# Designing a minibinder against a Chloroflexota lipoyl-binding domain

A phenylalanine in a loop, sitting between a glycine and an aspartate, is the landmark of this site on a lipoyl-binding domain-containing protein from Chloroflexota. Beside it lie a patch of leucine and methionine and a helix carrying acidic side chains. The binder has 68 residues and three helices, the first two facing the target. Every structure and outcome here is computed, and no affinity has been measured.

Target sequence: MRVPKGYWYAGFDTWAKVEGEEALVGVTDYYQTHLGDIAYVTPVEATVLEQGDVLATIESVKAAVDITIPISGEVVAFNKALDDHPELISQDPYGEGWIARLRLTDWEGDQLMLLSPEAYFELMQDKVSTQPERA

Starting binder: SPEAYREAIRRYIREVLERLSPYDVGDPRLQRRAELLRREIDYFGGPAHREALREEFDRLYAEFAARQ

A model of the two together, with the target as the first chain:
């Protein structure tokens, strides 16, 4: 499980990489390990989203799941590579598997809810440790 | 351990609420973020821990609100 530095993390297992007044967003490595094979990604139609809104739905062999946006923003672009290569979300979740690019609208307020890489890693380690042990 | 996970989540709740402390309890911006935090806690807890973590959140939020 990778949790790179230079990203901000949300408890819904999504990340934001902030670059000036814009950010990329996607799902964490932990999250993608639970998706299975991804068939397609369906972005929402709305272009102005608040932290906690649904950004997209991922259809996998296991289920259709909503992806919760980690920060508020105006959607500048969805990643067109995912139209033909949705598996990039699983193969490179922090790089080519980005889902959307946003122009930020409330970064100062949104960051109050976000986790540093260290804090997210610590929380995920404790989450993994709650798995039942079997003899 | 389940206890370590629950303690980590309590610590997370306290840290977020402390960062939100500049807002008055009636401020819609605080209310929206507190509701989002509650949704995160439900996500963390899943079926096994959700009720207990909701009780912890409600207790911690009440303490936070009383200090405002």
């Amino acid at each position: 499980m990778r949790v790179p530095k230079g990203y901000w993390y949300a408890g819904f297992d999504t990340w934001a990489k902030v670059e000036g007044e814009e950010a990329l967003v996607g799902v964490t490595d932990y999250y993608q390990t639970h998706l299975g094979d991804i068939a397609y990604v369906t972005p929402v139609e709305a272009t102005v989203l608040e932290q906690g809104d649904v950004l997209a739905t991922i259809e996998s062999v296991k289920a259709a799941v909503d992806i919760t946006i980690p920060i508020s923003g105006e959607v500048v672009a969805f990643n067109k590579a995912l139209d033909d290569h949705p598996e990039l979300i699983s193969q490179d979740p922090y790089g080519e598997g980005w889902i959307a690019r946003l122009r930020l609208t409330d970064w100062e307020g949104d960051q109050l809810m976000l986790l540093s890489p260290e804090a997210y890693f610590e929380l995920m380690q404790d989450k993994v440790s709650t798995q039942p042990e079997r003899a | 351990s389940p206890e370590a996970y629950r303690e980590a989540i309590r610590r997370y709740i306290r840290e977020v609420l402390e960062r939100l402390s500049p807002y008055d309890v009636g401020d819609p911006r605080l209310q929206r973020r507190a509701e989002l935090l509650r949704r995160e806690i439900d996500y963390f807890g899943g079926p096994a821990h959700r009720e207990a973590l909701r009780e912890e959140f409600d207790r911690l939020y009440a303490e936070f609100a009383a200090r405002q």

Each step changes binder residues in the baseline, the best design so far, and is judged against it. Because changes come in threes, any explanation is an inference.

## Step 1: Val16→Phe + Arg19→Glu + Arg39→Gln

Computed binding goes down sharply with these changes. In helix 1, Phe16 keeps valine's contact with target Met113 and adds Leu115. However, Arg19 hydrogen-bonds to the backbone of target Leu112 and Leu114, and glutamate, which cannot donate to carbonyls, only grazes Leu112. In helix 2, Gln39 stays against target Phe12 but loses the bond to the Gly52 backbone.

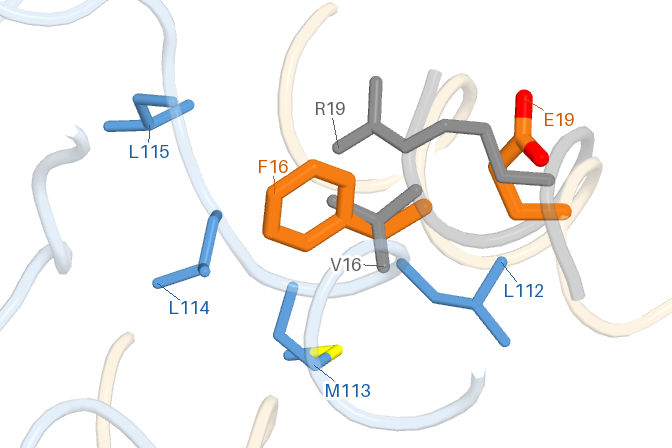
Val16→Phe and Arg19→Glu beside target Leu112, Met113, Leu114 and Leu115, with old side chains gray, new ones orange and target residues blue. Dashes in these pictures mark polar contacts in a single prediction; the text counts only contacts that most of the models share.

## Step 2: Arg11→His + Arg19→Leu + Tyr23→Phe

This trio is expected to reduce affinity greatly. Leu19 still rests on target Leu112 but has no polar group to bond with the backbone, the likeliest cost. Binder positions 11 and 23 lose contacts that were only marginal.

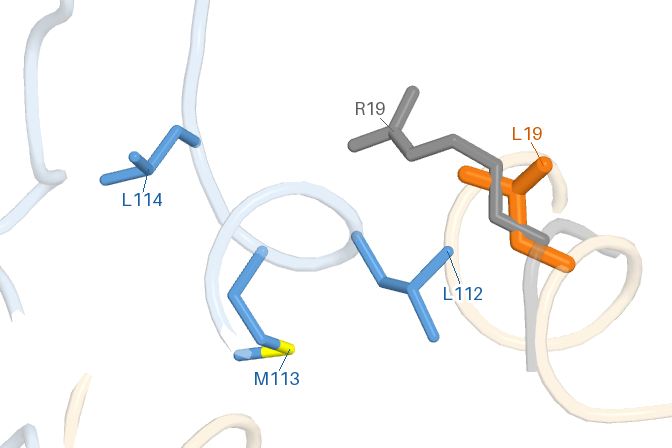
Arg19→Leu near target Leu112, Met113 and Leu114.

## Step 3: Leu20→Phe + Arg32→Gln + Arg33→Glu

The variant comes out far behind in the prediction, with no reliable pose. In the baseline, Leu20 touches target Leu112, while the helix 2 arginines form salt bridges with target Glu50, Asp106 and Asp110. Removing both positive charges and adding a negative one plausibly makes that acidic patch repulsive.

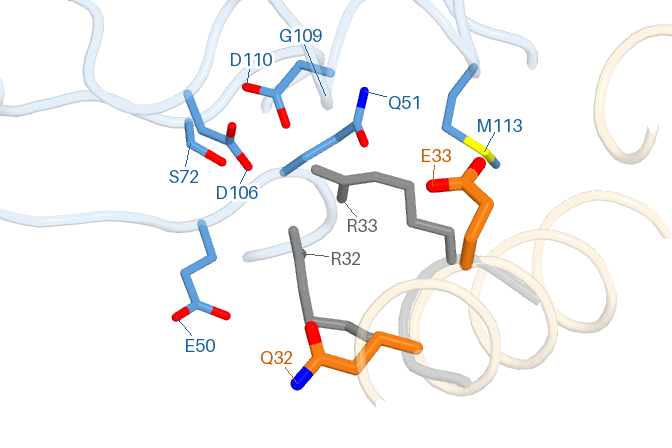
Arg33→Glu and Arg32→Gln, laid onto the earlier pose, near target Glu50, Gln51, Asp106 and Asp110.

## Step 4: Tyr12→Gly + Arg39→His + Glu40→Pro

Computed binding drops steeply, and the binder cannot be placed with confidence. The changes remove the tyrosine lying on target Leu115 and the side chains bonding to the backbone of target Gly52 and Gly11. Glycine and proline may also destabilize their helices.

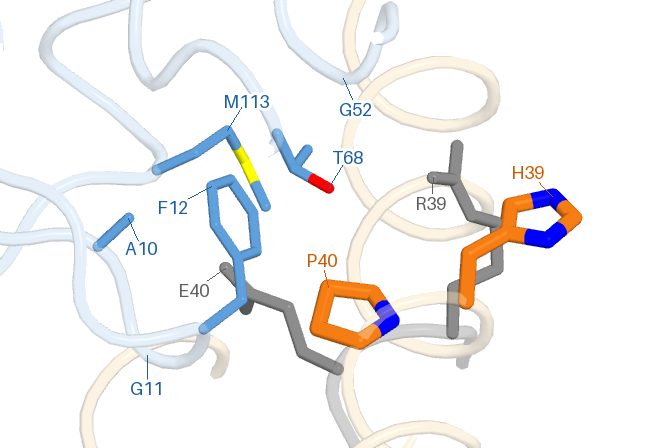
Glu40→Pro and Arg39→His near target Gly11, Phe12 and Gly52.

## Step 5: Leu20→Met + Arg39→Gln + Tyr43→Arg

A large reduction in affinity is expected here. Tyr43 covers target Gly11, Phe12 and Asp13 and hydrogen-bonds to the aspartate, whereas arginine keeps only Phe12, despite its complementary charge. Gln39 makes no lasting contact, and Met20 sits only loosely against target Leu112 and Met113.

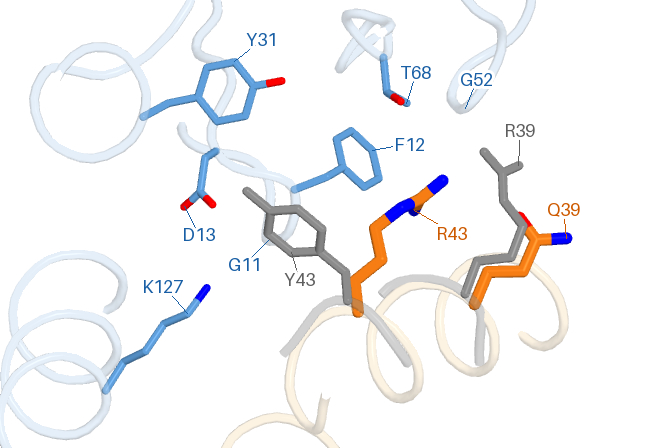
Tyr43→Arg and Arg39→Gln near target Gly11, Phe12, Asp13 and Gly52.

## Step 6: Tyr12→His + Asp24→Gly + Tyr61→Phe

These changes come out ahead in the prediction, and all three enter the baseline. His12 keeps a ring on target Leu115 but gives up tyrosine's bond to the Met113 backbone, and binder Tyr23 now settles against target Leu112. Gly24, in a loop, and Phe61, in helix 3, make no regular target contact. The contacts alone do not clearly explain the gain.

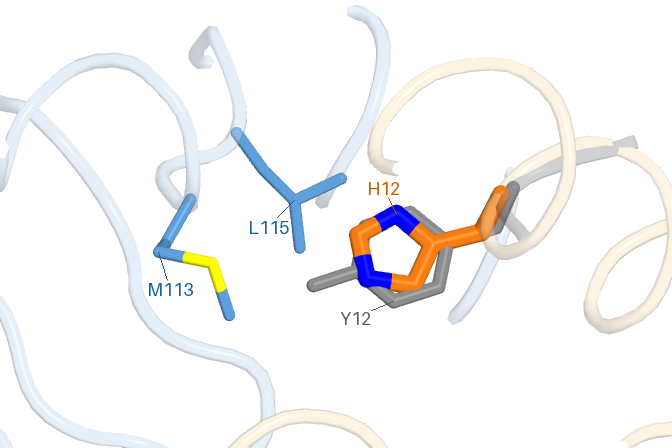
Tyr12→His beside target Met113 and Leu115.

## Step 7: Arg19→Tyr + Leu36→Met + Phe44→Tyr

Computed binding falls a long way. Tyr19 touches target Leu112 without arginine's backbone bonds. Leu36, in helix 2, nestles among target Phe12, Gln51, Gly52 and Met113, but methionine loses Phe12 and Gly52. Tyr44 preserves the contacts with target Gly11 and Leu123, so suspicion falls on the other two changes.

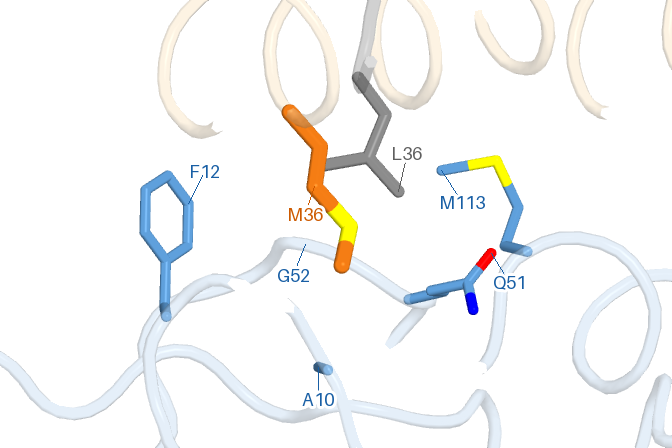
Leu36→Met among target Phe12, Gln51, Gly52 and Met113.

## Step 8: Ser1→His + Leu36→Tyr + Leu37→Asp

The prediction puts this variant far behind. Tyr36 keeps leucine's partners, but Asp37 presses a carboxylate against hydrophobic target Met113, which is probably costly. His1 loses the backbone bond to target Ser129, and binder Leu20 and Tyr23 come off target Leu112.

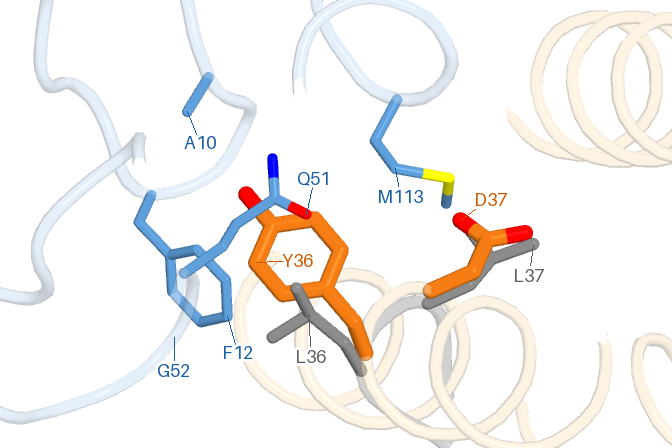
Leu36→Tyr and Leu37→Asp near target Phe12, Gln51 and Met113.

## Step 9: Ala8→Ser + Arg33→Lys + Ile41→Val

Together these are expected to enhance affinity, and they are carried into the baseline. Where Ala8 only brushed the target helix, serine's hydroxyl hydrogen-bonds to Asp126. Lys33 retains the links to target Gln51, Asp110 and Met113 while letting go of Asp106 and Gly109. Val41 makes no persistent target contact. The serine bond is an attractive explanation, though it is not tested alone.

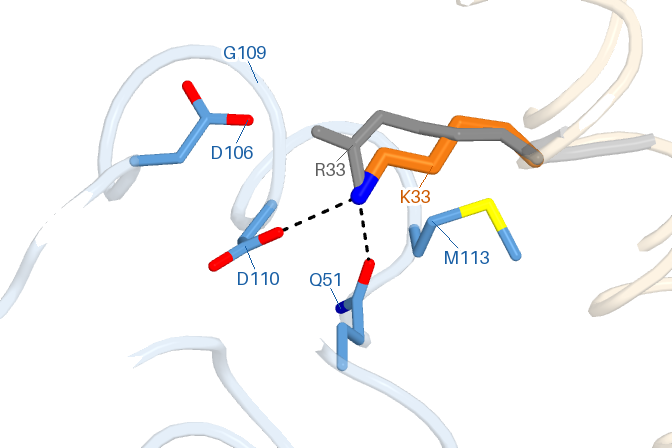
Arg33→Lys near target Gln51, Asp106, Gly109, Asp110 and Met113.

## Step 10: Arg6→His + Glu15→Ala + Gln31→Glu

Computed binding is essentially unchanged, so the baseline stays. None of these positions in helices 1 and 2 holds a contact with the target before or after, which fits the neutral result.

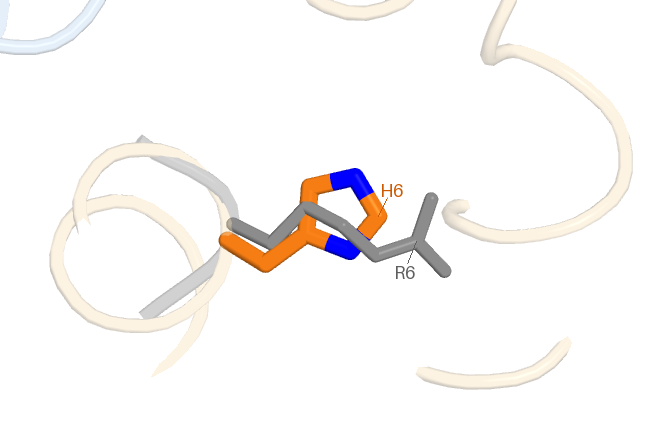
Arg6→His, with no target residue close enough to be drawn.

## Step 11: Tyr5→Val + Arg19→Phe + Leu36→Ala

This combination is expected to reduce affinity substantially. Tyr5 lies along target Leu123, Asp126, Lys127 and Thr130, of which valine reaches only Asp126. Ala36 is too short to do more than skim its neighbours, and Phe19 again lacks the backbone bonds. Any of these losses could contribute.

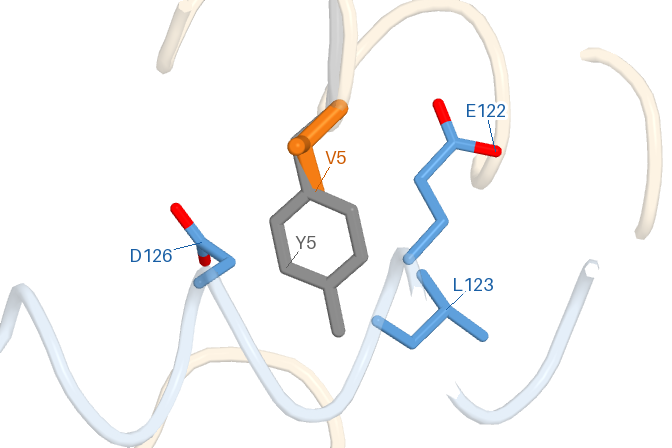
Tyr5→Val near target Glu122, Leu123 and Asp126, with the old binder laid onto the new pose.

## Step 12: Tyr5→Lys + Leu36→Phe + Tyr43→Trp

The variant comes out behind in the prediction. Lys5 makes only glancing contact with the target helix that tyrosine covered. Phe36 keeps leucine's partners, while Trp43 retains target Phe12 and the Asp13 hydrogen bond, trading Gly11 for Tyr31. Binder Arg19 also loses its bond to target Leu114.

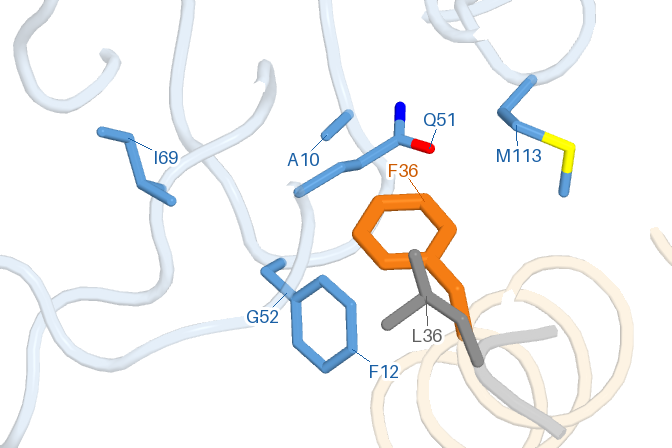
Leu36→Phe among target Phe12, Gln51, Gly52 and Met113.

## Step 13: Ala4→Tyr + Leu36→Gln + Phe44→Ser

Computed binding goes down. Gln36 hydrogen-bonds to target Gln51 but leaves Phe12 and Gly52. Ser44 bonds through its backbone to target Lys127 but no longer covers Gly11 and Leu123. The new polar contacts apparently fail to repay the lost packing. Tyr4, like alanine, scarcely meets target Asp126.

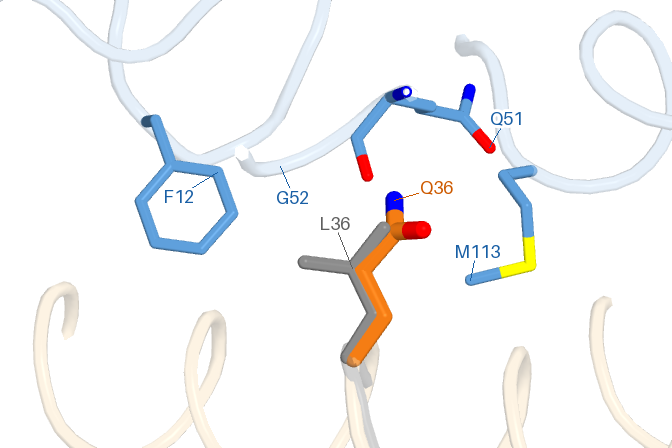
Leu36→Gln near target Phe12, Gln51, Gly52 and Met113.

## Step 14: Leu36→Gln + Glu40→Arg + Phe44→Gln

Predicted affinity falls heavily, and no dependable pose emerges. Helix 2 again loses two hydrophobic side chains, and now also the glutamate that bonds to the backbone of target Gly11. Arginine cannot accept that hydrogen bond, which may help explain why this goes worse than the previous step.

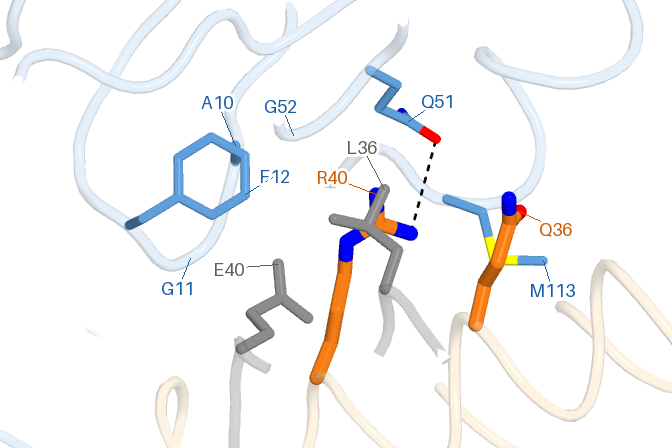
Glu40→Arg and Leu36→Gln near target Gly11, Phe12, Gln51 and Met113.

## Step 15: Ala4→Val + Val25→Leu + Asp27→Lys

These changes are expected to reduce affinity. Val4 makes fuller contact with target Asp126 than alanine does, and loop positions 25 and 27 stay clear of the target. The contacts offer no evident reason for the decline.

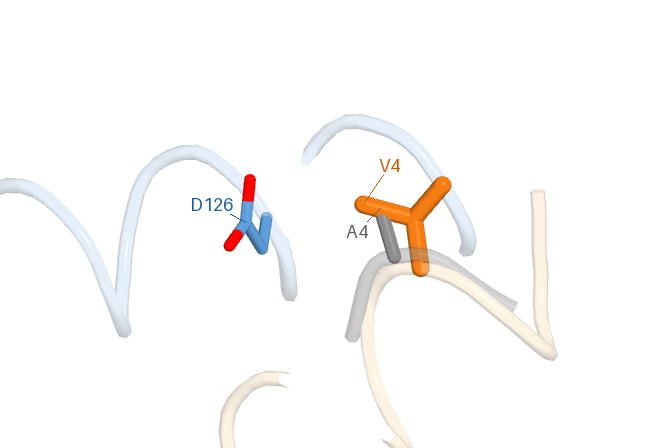
Ala4→Val beside target Asp126.

## Step 16: Ala4→Arg + Ser8→Phe + Leu37→Trp

The design lands far behind in the prediction. Arg4 gains a salt bridge with target Asp126, but Phe8 exchanges serine's hydrogen bond for packing on target Glu122 and Leu123. Trp37 leans on target Met113. Meanwhile binder Ser1, Tyr5 and Val16 lose contacts, suggesting that the added bulk displaces helix 1.

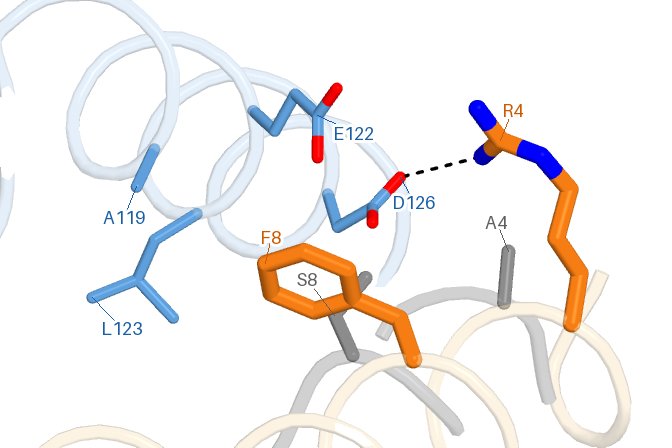
Ser8→Phe and Ala4→Arg near target Glu122, Leu123 and Asp126.

## Step 17: Pro2→Val + Arg19→Tyr + Glu40→Tyr

Computed binding goes down markedly. Tyr40 spreads over target Ala10, Gly11, Phe12 and Met113, yet forfeits the Gly11 backbone bond, just as Tyr19 forfeits those to target Leu112 and Leu114. Val2 loosens proline's contact with target Thr130. Broader packing seems a poor substitute for these bonds.

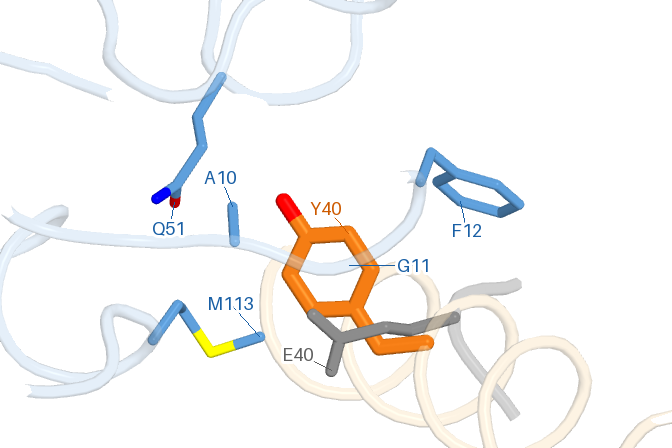
Glu40→Tyr near target Ala10, Gly11, Phe12 and Met113.

## Step 18: Arg39→Tyr + Glu40→Thr + Tyr43→Glu

Affinity is expected to drop greatly. Tyr39 loses its hold on the target, and Thr40 touches target Gly11 and Phe12 without the backbone bond. Glu43 abandons that loop, perhaps repelled by target Asp13, and only brushes Lys127.

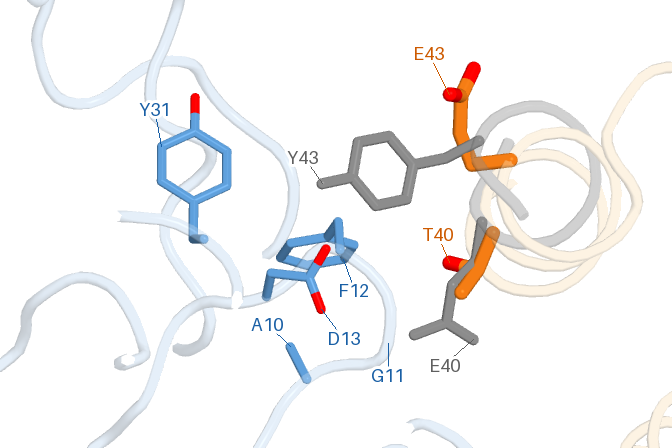
Glu40→Thr and Tyr43→Glu near target Gly11, Phe12 and Asp13.

## Step 19: Ser8→Asp + Arg11→Lys + His12→Glu

This set comes out behind in the prediction. Asp8 replaces serine's hydrogen bond with a negative charge close to target Glu122 and Asp126, and Lys11 loses arginine's salt bridge to Glu122. Glu12 still touches target Leu115 but brings further negative charge toward an acidic surface.

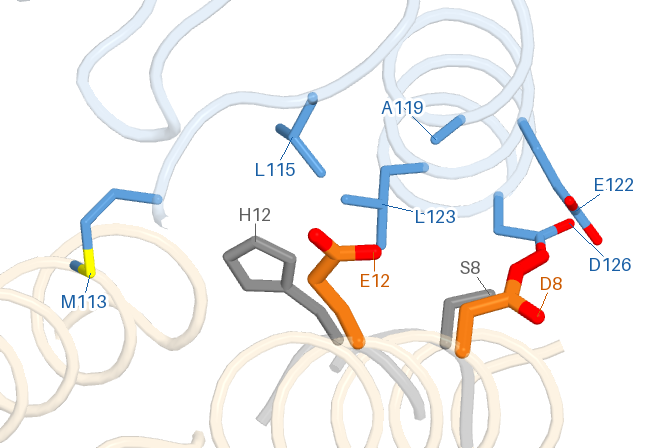
Ser8→Asp and His12→Glu near target Leu115, Glu122 and Asp126.

## The final design

The best design is the baseline from step 9, carrying Ala8→Ser + Tyr12→His + Asp24→Gly + Arg33→Lys + Ile41→Val + Tyr61→Phe. It comes out far ahead of the start in the prediction, with a confidently modelled interface.

Final binder: SPEAYRESIRRHIREVLERLSPYGVGDPRLQRKAELLRREVDYFGGPAHREALREEFDRLFAEFAARQ

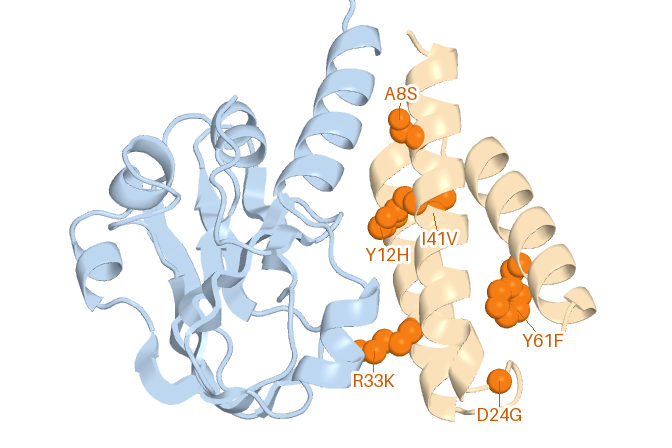
The final complex, with the target pale blue, the binder pale orange and side chains that differ from the start as orange spheres.

## What this target wants

The predictions favor polar side chains that reach the target's backbone: Arg19 to Leu112 and Leu114, Arg39 to Gly52, and Glu40 to Gly11. Every variant replacing one of these falls far behind, though always alongside other changes.

Around target Phe12, they favor a hydrophobic binder face, with leucine at 36, phenylalanine at 44, and at 43 a tyrosine that also bonds to target Asp13. Along helix 1, Tyr5 covers the target helix, His12 rests on target Leu115, and Val16, Leu20 and Tyr23 cover target Leu112 and Met113.

The acidic edges suit a small hydrogen-bond donor at binder position 8 and positive charges at 11 and 33. The predictions argue against acids at 8, 33, 37 or 43, added bulk at 8 and 37, and glycine or proline within the contacting helices. They also discourage giving up a backbone hydrogen bond at 19, 39 or 40 merely to add a larger ring.